The target is a DUF982 domain-containing protein from Mesorhizobium. The site combines an exposed β-strand, a neighbouring acidic helix and a proline-rich stretch leading into the C-terminal tail.

Target sequence: MTTDTFSEVVFVEDAPFGVRSVGSVMDAIEFLEEWPVERRGGLHMDASEKCCAAYDGRCPVEVARKAFASWARRIGIYACAPPSAPLLEDGDNTRIVKFADA

Starting minibinder, 72 residues: SYHYSRRLYASPIEANGRTYWLYVLFDGNRAYAWIDIDGEYVAEDLGEVSPEEWLEAFLRARERLRRRLLAQ

Co-folded model of the target and the binder:
């Protein structure tokens, strides 16, 4: 699981909710698979292939992150990091739990 | 297959001439929401929320927390 974590979280618009945190290869695969089939293009295919390869250990996670971010920029959904965005790292969920319990 | 993921959303709320950020975490079947007010959090446990209910739960939590923010 920690081998799937992006070095930097990629934030994307996901209307009508708002900004969605894509912090891992698995998060990216989920988002890419939710994208409408008829609106997929070459960069969607490239990002999907690289994210699947990274999940399988066949390419670096950083390559997948860059491909996903490039796709998000091309289609206009790439977003800046929200202020104070919490970290969703595998080994340490205590910080989020503390805040959610308040 | 990937049955459990955590999904985090951030949404701006305009109040009192400022922008505050609402965060909503969907973690399995449970959801949590909070607003960061200069490092101090106002938070709510939303309980069990199925994926079909995510948008409704998000919007209701947003309005409740916005009202609490304005009541201060």
């Amino acid at each position: 699981m920690t081998t799937d974590t992006f070095s930097e979280v990629v934030f994307v618009e996901d209307a009508p909710f708002g900004v969605r945190s894509v912090g891992s290869v698995m998060d990216a695969i989920e988002f890419l698979e939710e994208w409408p089939v008829e609106r997929r293009g070459g960069l969607h295919m490239d990002a999907s292939e690289k994210c699947c390869a990274a999940y399988d250990g066949r390419c670096p996670v950083e390559v997948a992150r860059k491909a996903f971010a490039s796709w998000a920029r091309r289609i206009g959904i790439y977003a800046c990091a929200p202020p104070s965005a919490p970290l969703l790292e595998d080994g340490d969920n205590t910080r989020i739990v503390k805040f959610a319990d308040a | 297959s990937y049955h459990y993921s955590r999904r985090l959303y951030a949404s701006p709320i305009e109040a009192n001439g400022r922008t505050y950020w609402l965060y909503v975490l969907f973690d399995g079947n449970r959801a949590y929401a909070w607003i960061d007010i200069d490092g101090e959090y106002v938070a709510e446990d939303l309980g069990e929320v199925s994926p079909e209910e995510w948008l409704e739960a998000f919007l209701r939590a947003r309005e409740r927390l916005r009202r609490r923010l304005l009541a201060q």

All structures and outcomes here were computed, and none was checked by experiment.

The binder's first strand paired with the target's through backbone hydrogen bonds, from binder residues 8 and 10 to target Ser21 and Val19. Each variant was compared with the template, the best design up to that point.

## Variant 1: Tyr41→Phe

Binder Tyr41, on the fourth strand, lay against target Phe99. With Phe there, the variant scored level with the template. The new ring only grazed target Val97, while small contacts appeared elsewhere, so the hydroxyl seemed dispensable.

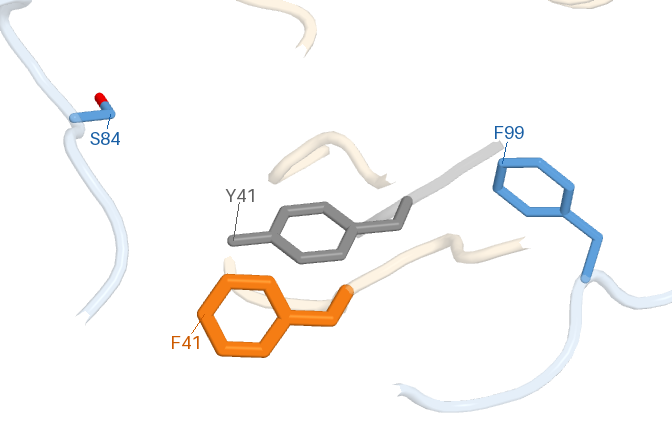
Tyr41→Phe near target Ser84 and Phe99, with the old side chain gray, the new one orange and target residues blue. Throughout, dashed lines are the polar contacts of just the one model drawn; the text follows the consensus of the predictions, so the two can differ.

## Variant 2: Tyr41→Met

Flexible Met replaced the same ring facing target Phe99. The score again matched the template's. Met41 found no lasting partner, suggesting that the aromatic contact had contributed little.

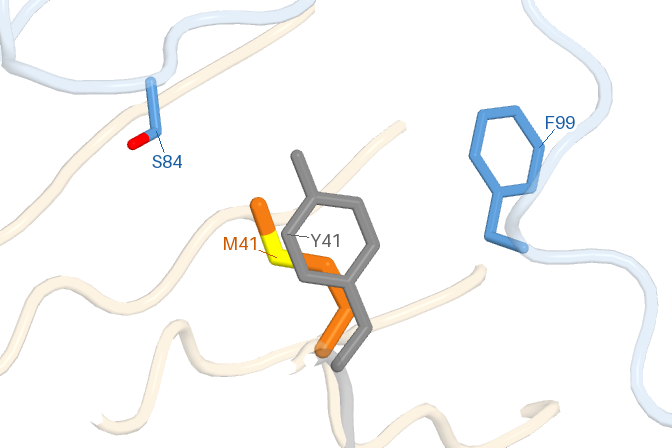
Tyr41→Met near target Ser84 and Phe99.

## Variant 3: Tyr41→Val

Next, the tyrosine at target Phe99 gave way to small, β-branched Val. This variant scored above the template and replaced it. The pose shifted, Val41 settled against target Pro86, and binder Leu8 left target Leu88. A compact side chain suited to strands may have allowed a better seating.

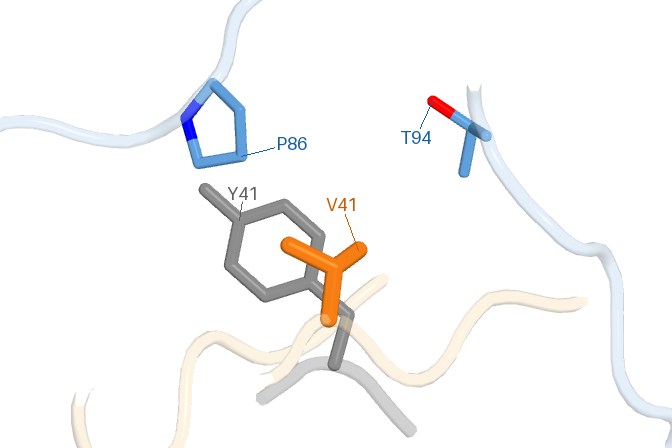
Val41 with target Pro86 and Thr94, the old Tyr41 binder overlaid on the new pose.

## Variant 4: Trp54→Arg

Trp54, in the binder's helix, was one of several residues around target Phe17. Arg scored on a par with it and was not kept. It still lay against Phe17, plausibly using its long aliphatic stem, and binder Asp45 picked up target Phe99.

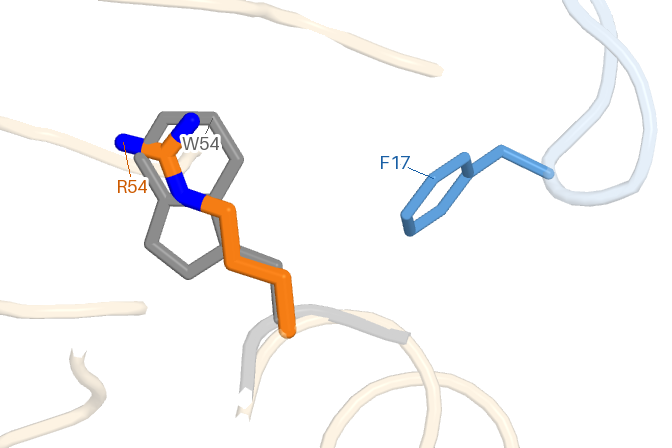
Trp54→Arg beside target Phe17, the old binder overlaid on the new pose.

## Variant 5: Leu8→Glu

Binder Leu8 touched target Ser21 and shared a backbone hydrogen bond with it. Substituting Glu lifted the score above the template's, and was carried forward.

Glu8 kept only the backbone bond. The gains lay elsewhere: binder Glu40 formed a salt bridge with target Arg95, while Val41 met target Thr94 and bonded to Arg95's backbone. Any benefit was probably indirect, since Glu8 had no charged partner.

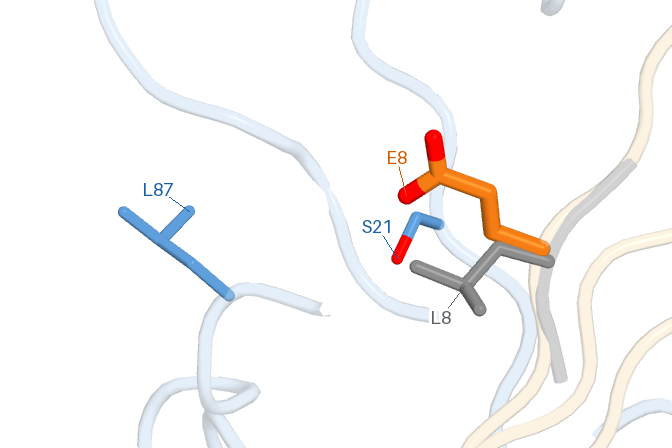
Leu8→Glu with target Ser21 and Leu87.

## Variant 6: Trp54→Arg

This substitution returned on the new template, where Trp54 merely brushed target Phe17. The score was essentially unchanged. Arg touched Phe17 just as lightly, consistent with a peripheral position.

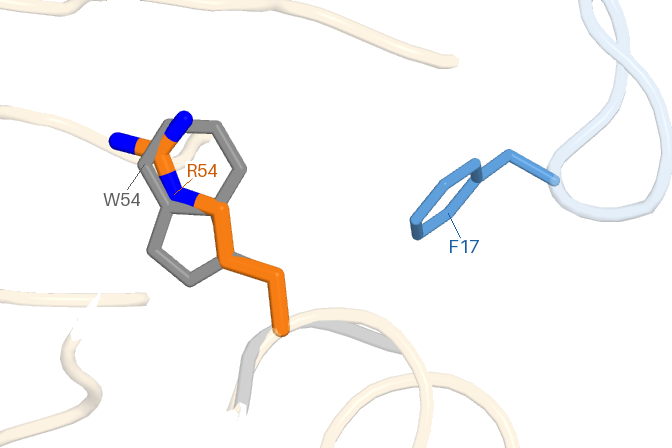
Trp54→Arg next to target Phe17.

## Variant 7: Glu8→Leu, Val41→Tyr, Glu44→Leu

Binder Glu8 paired with target Ser21. Val41 contacted target Pro86 and Thr94 and made backbone bonds to Asn93 and Arg95, while Glu44 lay against target Lys98 and Phe99, bonding to the latter's backbone.

The variant scored far below the template. In a shifted pose, Leu8 retained Ser21 and Tyr41 touched Pro86 and Phe99, but the bonds from position 41 vanished and Leu44 held nothing. Undoing two earlier gains probably hurt, though no single substitution could be blamed.

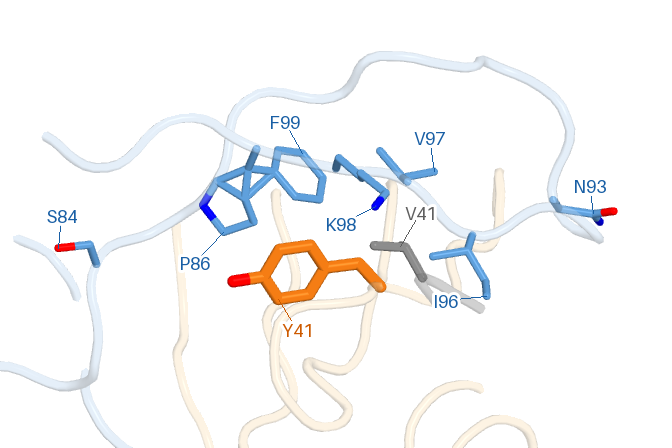
Val41→Tyr among target residues including Pro86, Asn93 and Phe99.

## Variant 8: Leu65→Phe

Leu65, in the binder's helix, rested on target Phe99. Enlarging it to Phe left the score about where it was. The pose moved, Phe65 had no steady contact, and the links to target Thr94 and Arg95 disappeared, so those links were apparently expendable.

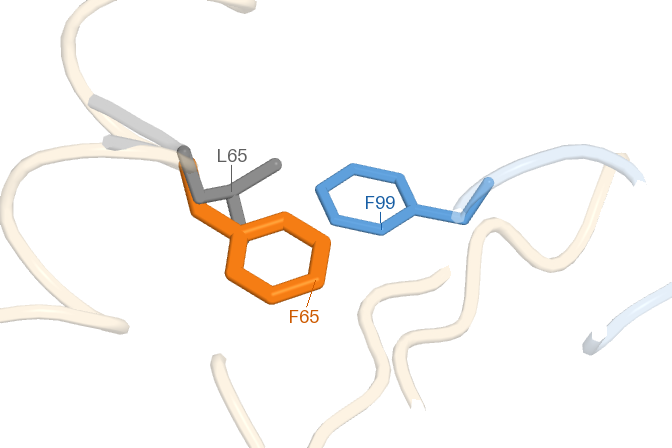
Leu65→Phe with target Phe99.

## Variant 9: Tyr23→Trp, Leu55→Phe, Arg67→Met

Binder Tyr23, on the second strand, hydrogen-bonded to the backbone of target Pro83 and lay along Ser84 to Pro86. Leu55 touched target Pro16 and Phe17, and Arg67 had no regular partner.

Together the substitutions scored below the template. Trp23 reached target Phe11, Pro82 and Ser84 but lacked the hydrogen bond, and binder Trp34 lost target Pro86 and Leu88. Phe55 kept Leu's partners and Met67 made none, leaving position 23 the likeliest, though unproven, cause.

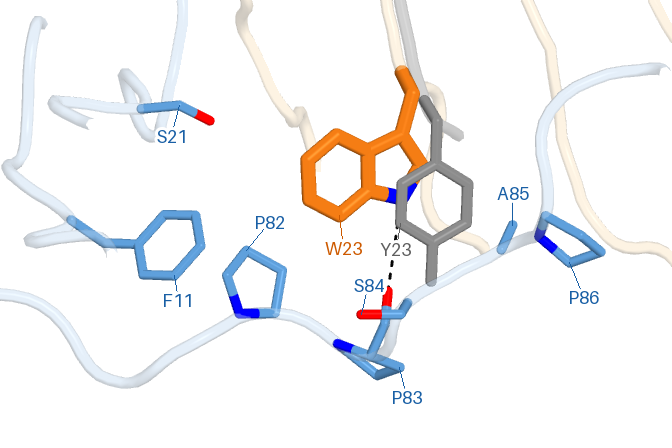
Tyr23→Trp with target Phe11, Ser21 and Pro82 through Pro86.

## Variant 10: Glu40→Gln

Binder Glu40 formed the salt bridge to target Arg95. Neutral Gln scored neither above nor below it to any clear degree. The amide bonded to the backbone of target Asn93 instead, so the charge appeared unnecessary.

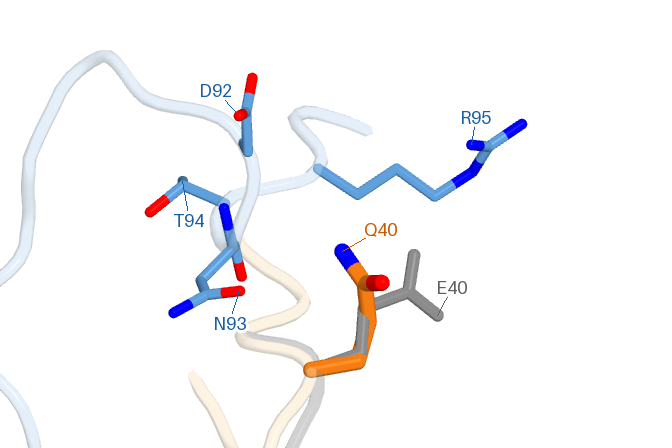
Glu40→Gln with target Asp92 through Arg95.

## Variant 11: Arg7→Glu, Tyr9→Val, Leu55→Trp

Binder Arg7 bridged to target Glu30 and Glu34 while lying against like-charged Arg20. Tyr9 hydrogen-bonded to target Asp14 and touched Phe17 and Arg20, and Leu55 met Pro16 and Phe17.

The score fell far below the template's, and the binder could no longer be placed reliably. Glu7 would face two acids, Val9 could not replace the hydroxyl, and Trp55 might crowd Phe17, but these possibilities were not separated.

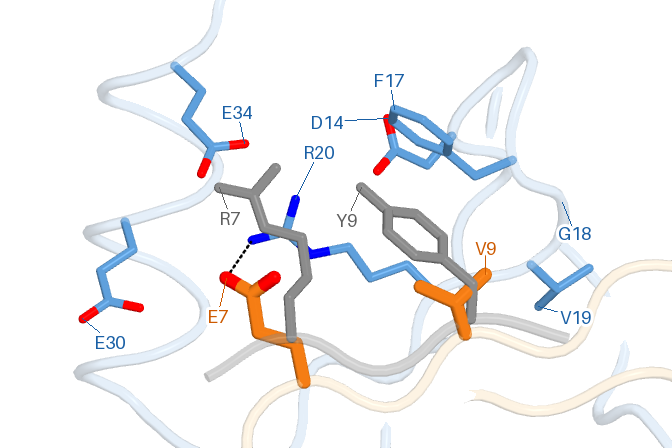
Arg7→Glu and Tyr9→Val with target residues including Asp14, Phe17, Arg20, Glu30 and Glu34.

## Variant 12: Val42→Ile, Arg64→Asn, Arg66→His

Binder Val42 touched target Val97. In the binder's helix, Arg64 lay against target Phe99 and Ala100, while Arg66 had no steady contact. This combination scored above the template, and all three substitutions were kept.

None of the new side chains held the target. The pose shifted and binder Trp34 gained target Phe99, while its bond to Pro86 and the Glu40 salt bridge were lost. A rearranged tail may explain the gain, but no one substitution earned the credit.

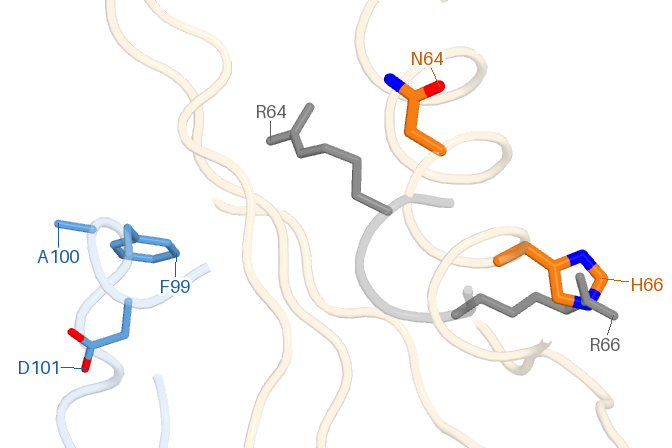
Arg64→Asn and Arg66→His near target Phe99, Ala100 and Asp101.

## Variant 13: Ser11→Asn

Binder Ser11, on the first strand, only skimmed target Phe17. Asn scored below it. The amide did gain a hydrogen bond to Phe17's backbone, so the contacts did not explain the decline.

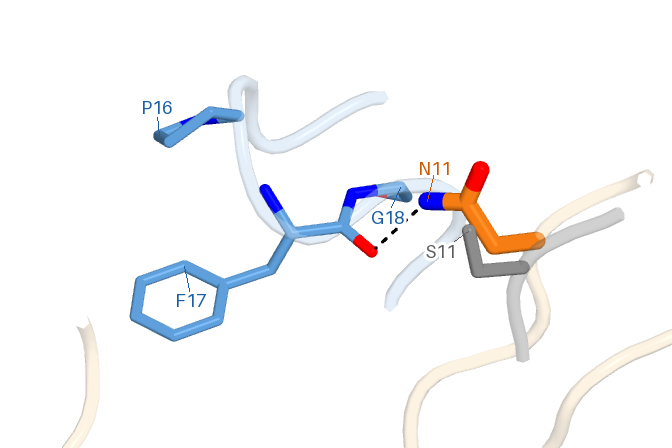
Ser11→Asn with target Pro16, Phe17 and Gly18.

## Variant 14: Arg6→Asn, Glu8→Val, Glu44→Tyr

Binder Arg6 lightly touched target Asp27 and Leu88, and Glu44 grazed Phe99. Glu8 paired with target Ser21 and now also lay against Leu88.

The result was a score far below the template's. The pose shifted, Val8 kept the backbone bond but lost Leu88, Asn6 brushed target Asp27 and Asp90, and Tyr44 reached Ala102. Losing Glu8, or a positive charge near Asp27, could have contributed.

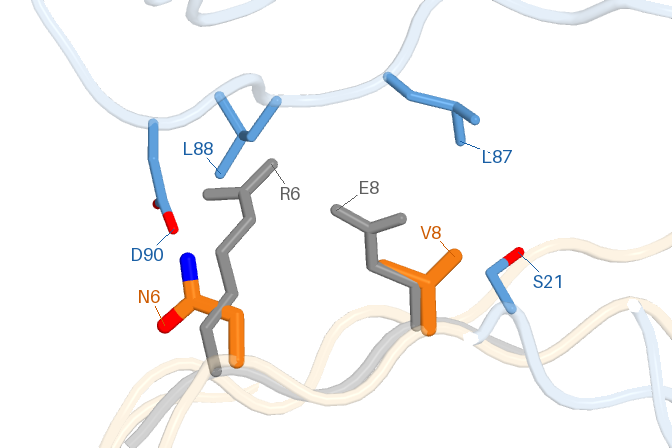
Arg6→Asn and Glu8→Val with target Ser21, Leu87, Leu88 and Asp90.

## Variant 15: Glu8→Trp

Here only Glu8, beside target Ser21 and Leu88, was replaced. Trp scored below the template. It retained both partners, added target Phe11 and Pro82, and made further hydrogen bonds to Ser21. The pose also moved, so accommodating the indole may have cost more than its contacts returned.

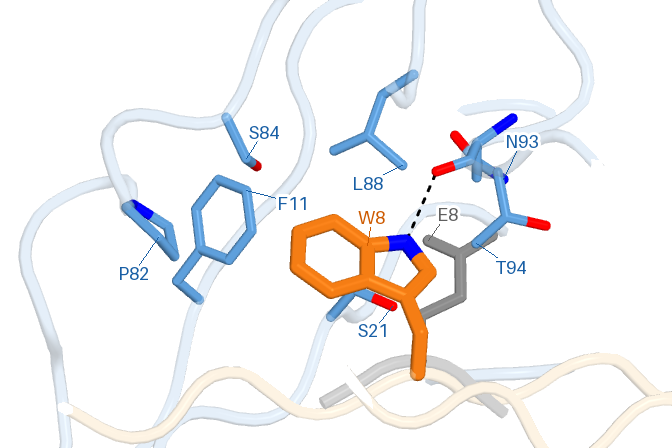
Glu8→Trp among target residues including Phe11, Ser21, Pro82 and Leu88.

## Variant 16: Arg7→Phe

Binder Arg7 still held its salt bridges to target Glu30 and Glu34. Phe sent the score far below the template's. In the altered pose the ring lay against target Phe11, Ser21 and Pro82, and binder Phe26 lost target Phe17. The salt bridges had probably helped fix the strand's position.

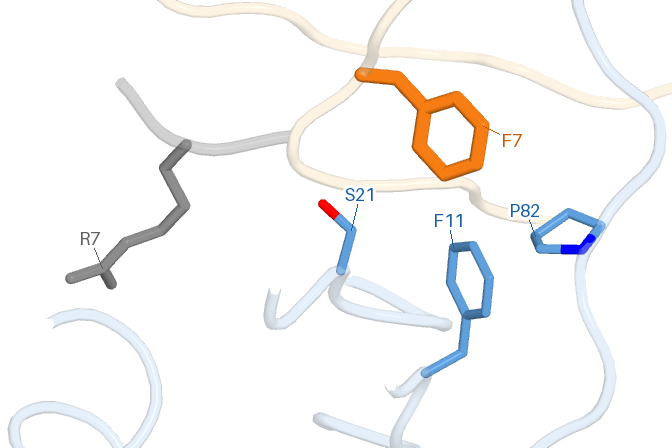
Phe7 with target Phe11, Ser21 and Pro82, the old Arg7 binder overlaid on the new pose.

## Variant 17: Arg68→Glu

Arg68, late in the binder's helix, had no persistent target contact. Reversing its charge gave a comparable score. Although the pose shifted, Glu68 also stayed unengaged, as expected outside the interface.

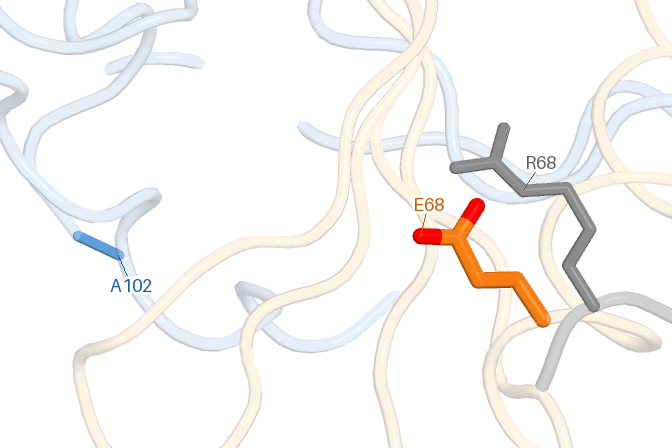
Arg68→Glu near target Ala102.

## Variant 18: Glu8→Leu, Ala10→Gly, Arg68→Phe

Binder Glu8 contacted target Ser21 and Leu88, Ala10 paired with target Val19 and touched Pro82, and Arg68 was free. The variant scored below the template.

Both backbone bonds survived a shift in pose, and Phe68 reached target Ala102. However, Leu8 lost Leu88, Gly10 lost Pro82, and binder Trp34 left target Phe99. Glycine may have loosened the strand, though its effect was not isolated.

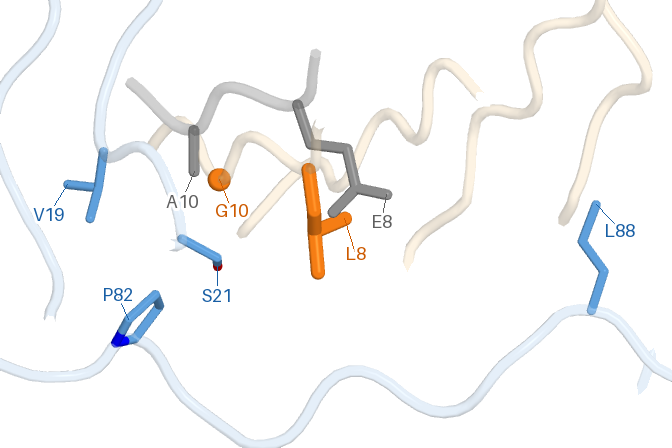
Glu8→Leu and Ala10→Gly with target Val19, Ser21, Pro82 and Leu88.

## The resulting design

Variant 12 was best overall, carrying Leu8→Glu, Tyr41→Val, Val42→Ile, Arg64→Asn and Arg66→His. It scored far above the start, with a confidently predicted interface.

Final sequence: SYHYSRREYASPIEANGRTYWLYVLFDGNRAYAWIDIDGEVIAEDLGEVSPEEWLEAFLRARENLHRRLLAQ

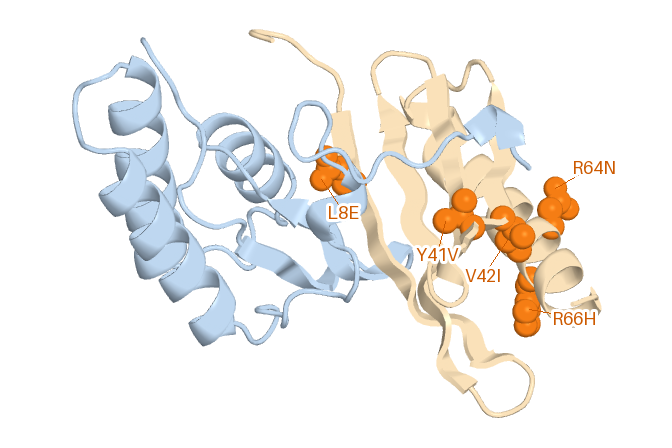
The final complex, with the target pale blue, the binder pale orange and side chains that differ from the start as orange spheres.

## What this target wants

The predictions favored a binder strand paired with target Val19 and Ser21, with Arg7 reaching target Glu30 and Glu34. Glu did better than Leu or Trp at binder position 8, Ser better than Asn at 11, and compact Val best at 41.

The favored design also kept polar aromatics at binder positions 9 and 23, bonding to target Asp14 and Pro83, and Ala10 against Pro82. Hydrophobic Phe26, Leu55 and Phe58 surrounded target Phe17, Trp21 covered Pro82 and Pro83, and Trp34 met Leu87, Leu88, Val97 and Phe99. None of these binder residues was varied alone.

Binder positions 40, 54, 65 and 68 tolerated the substitutions tried. The predictions argued against removing the positive charge at 7, putting bulk at 8, or assuming that extra contacts make a better design.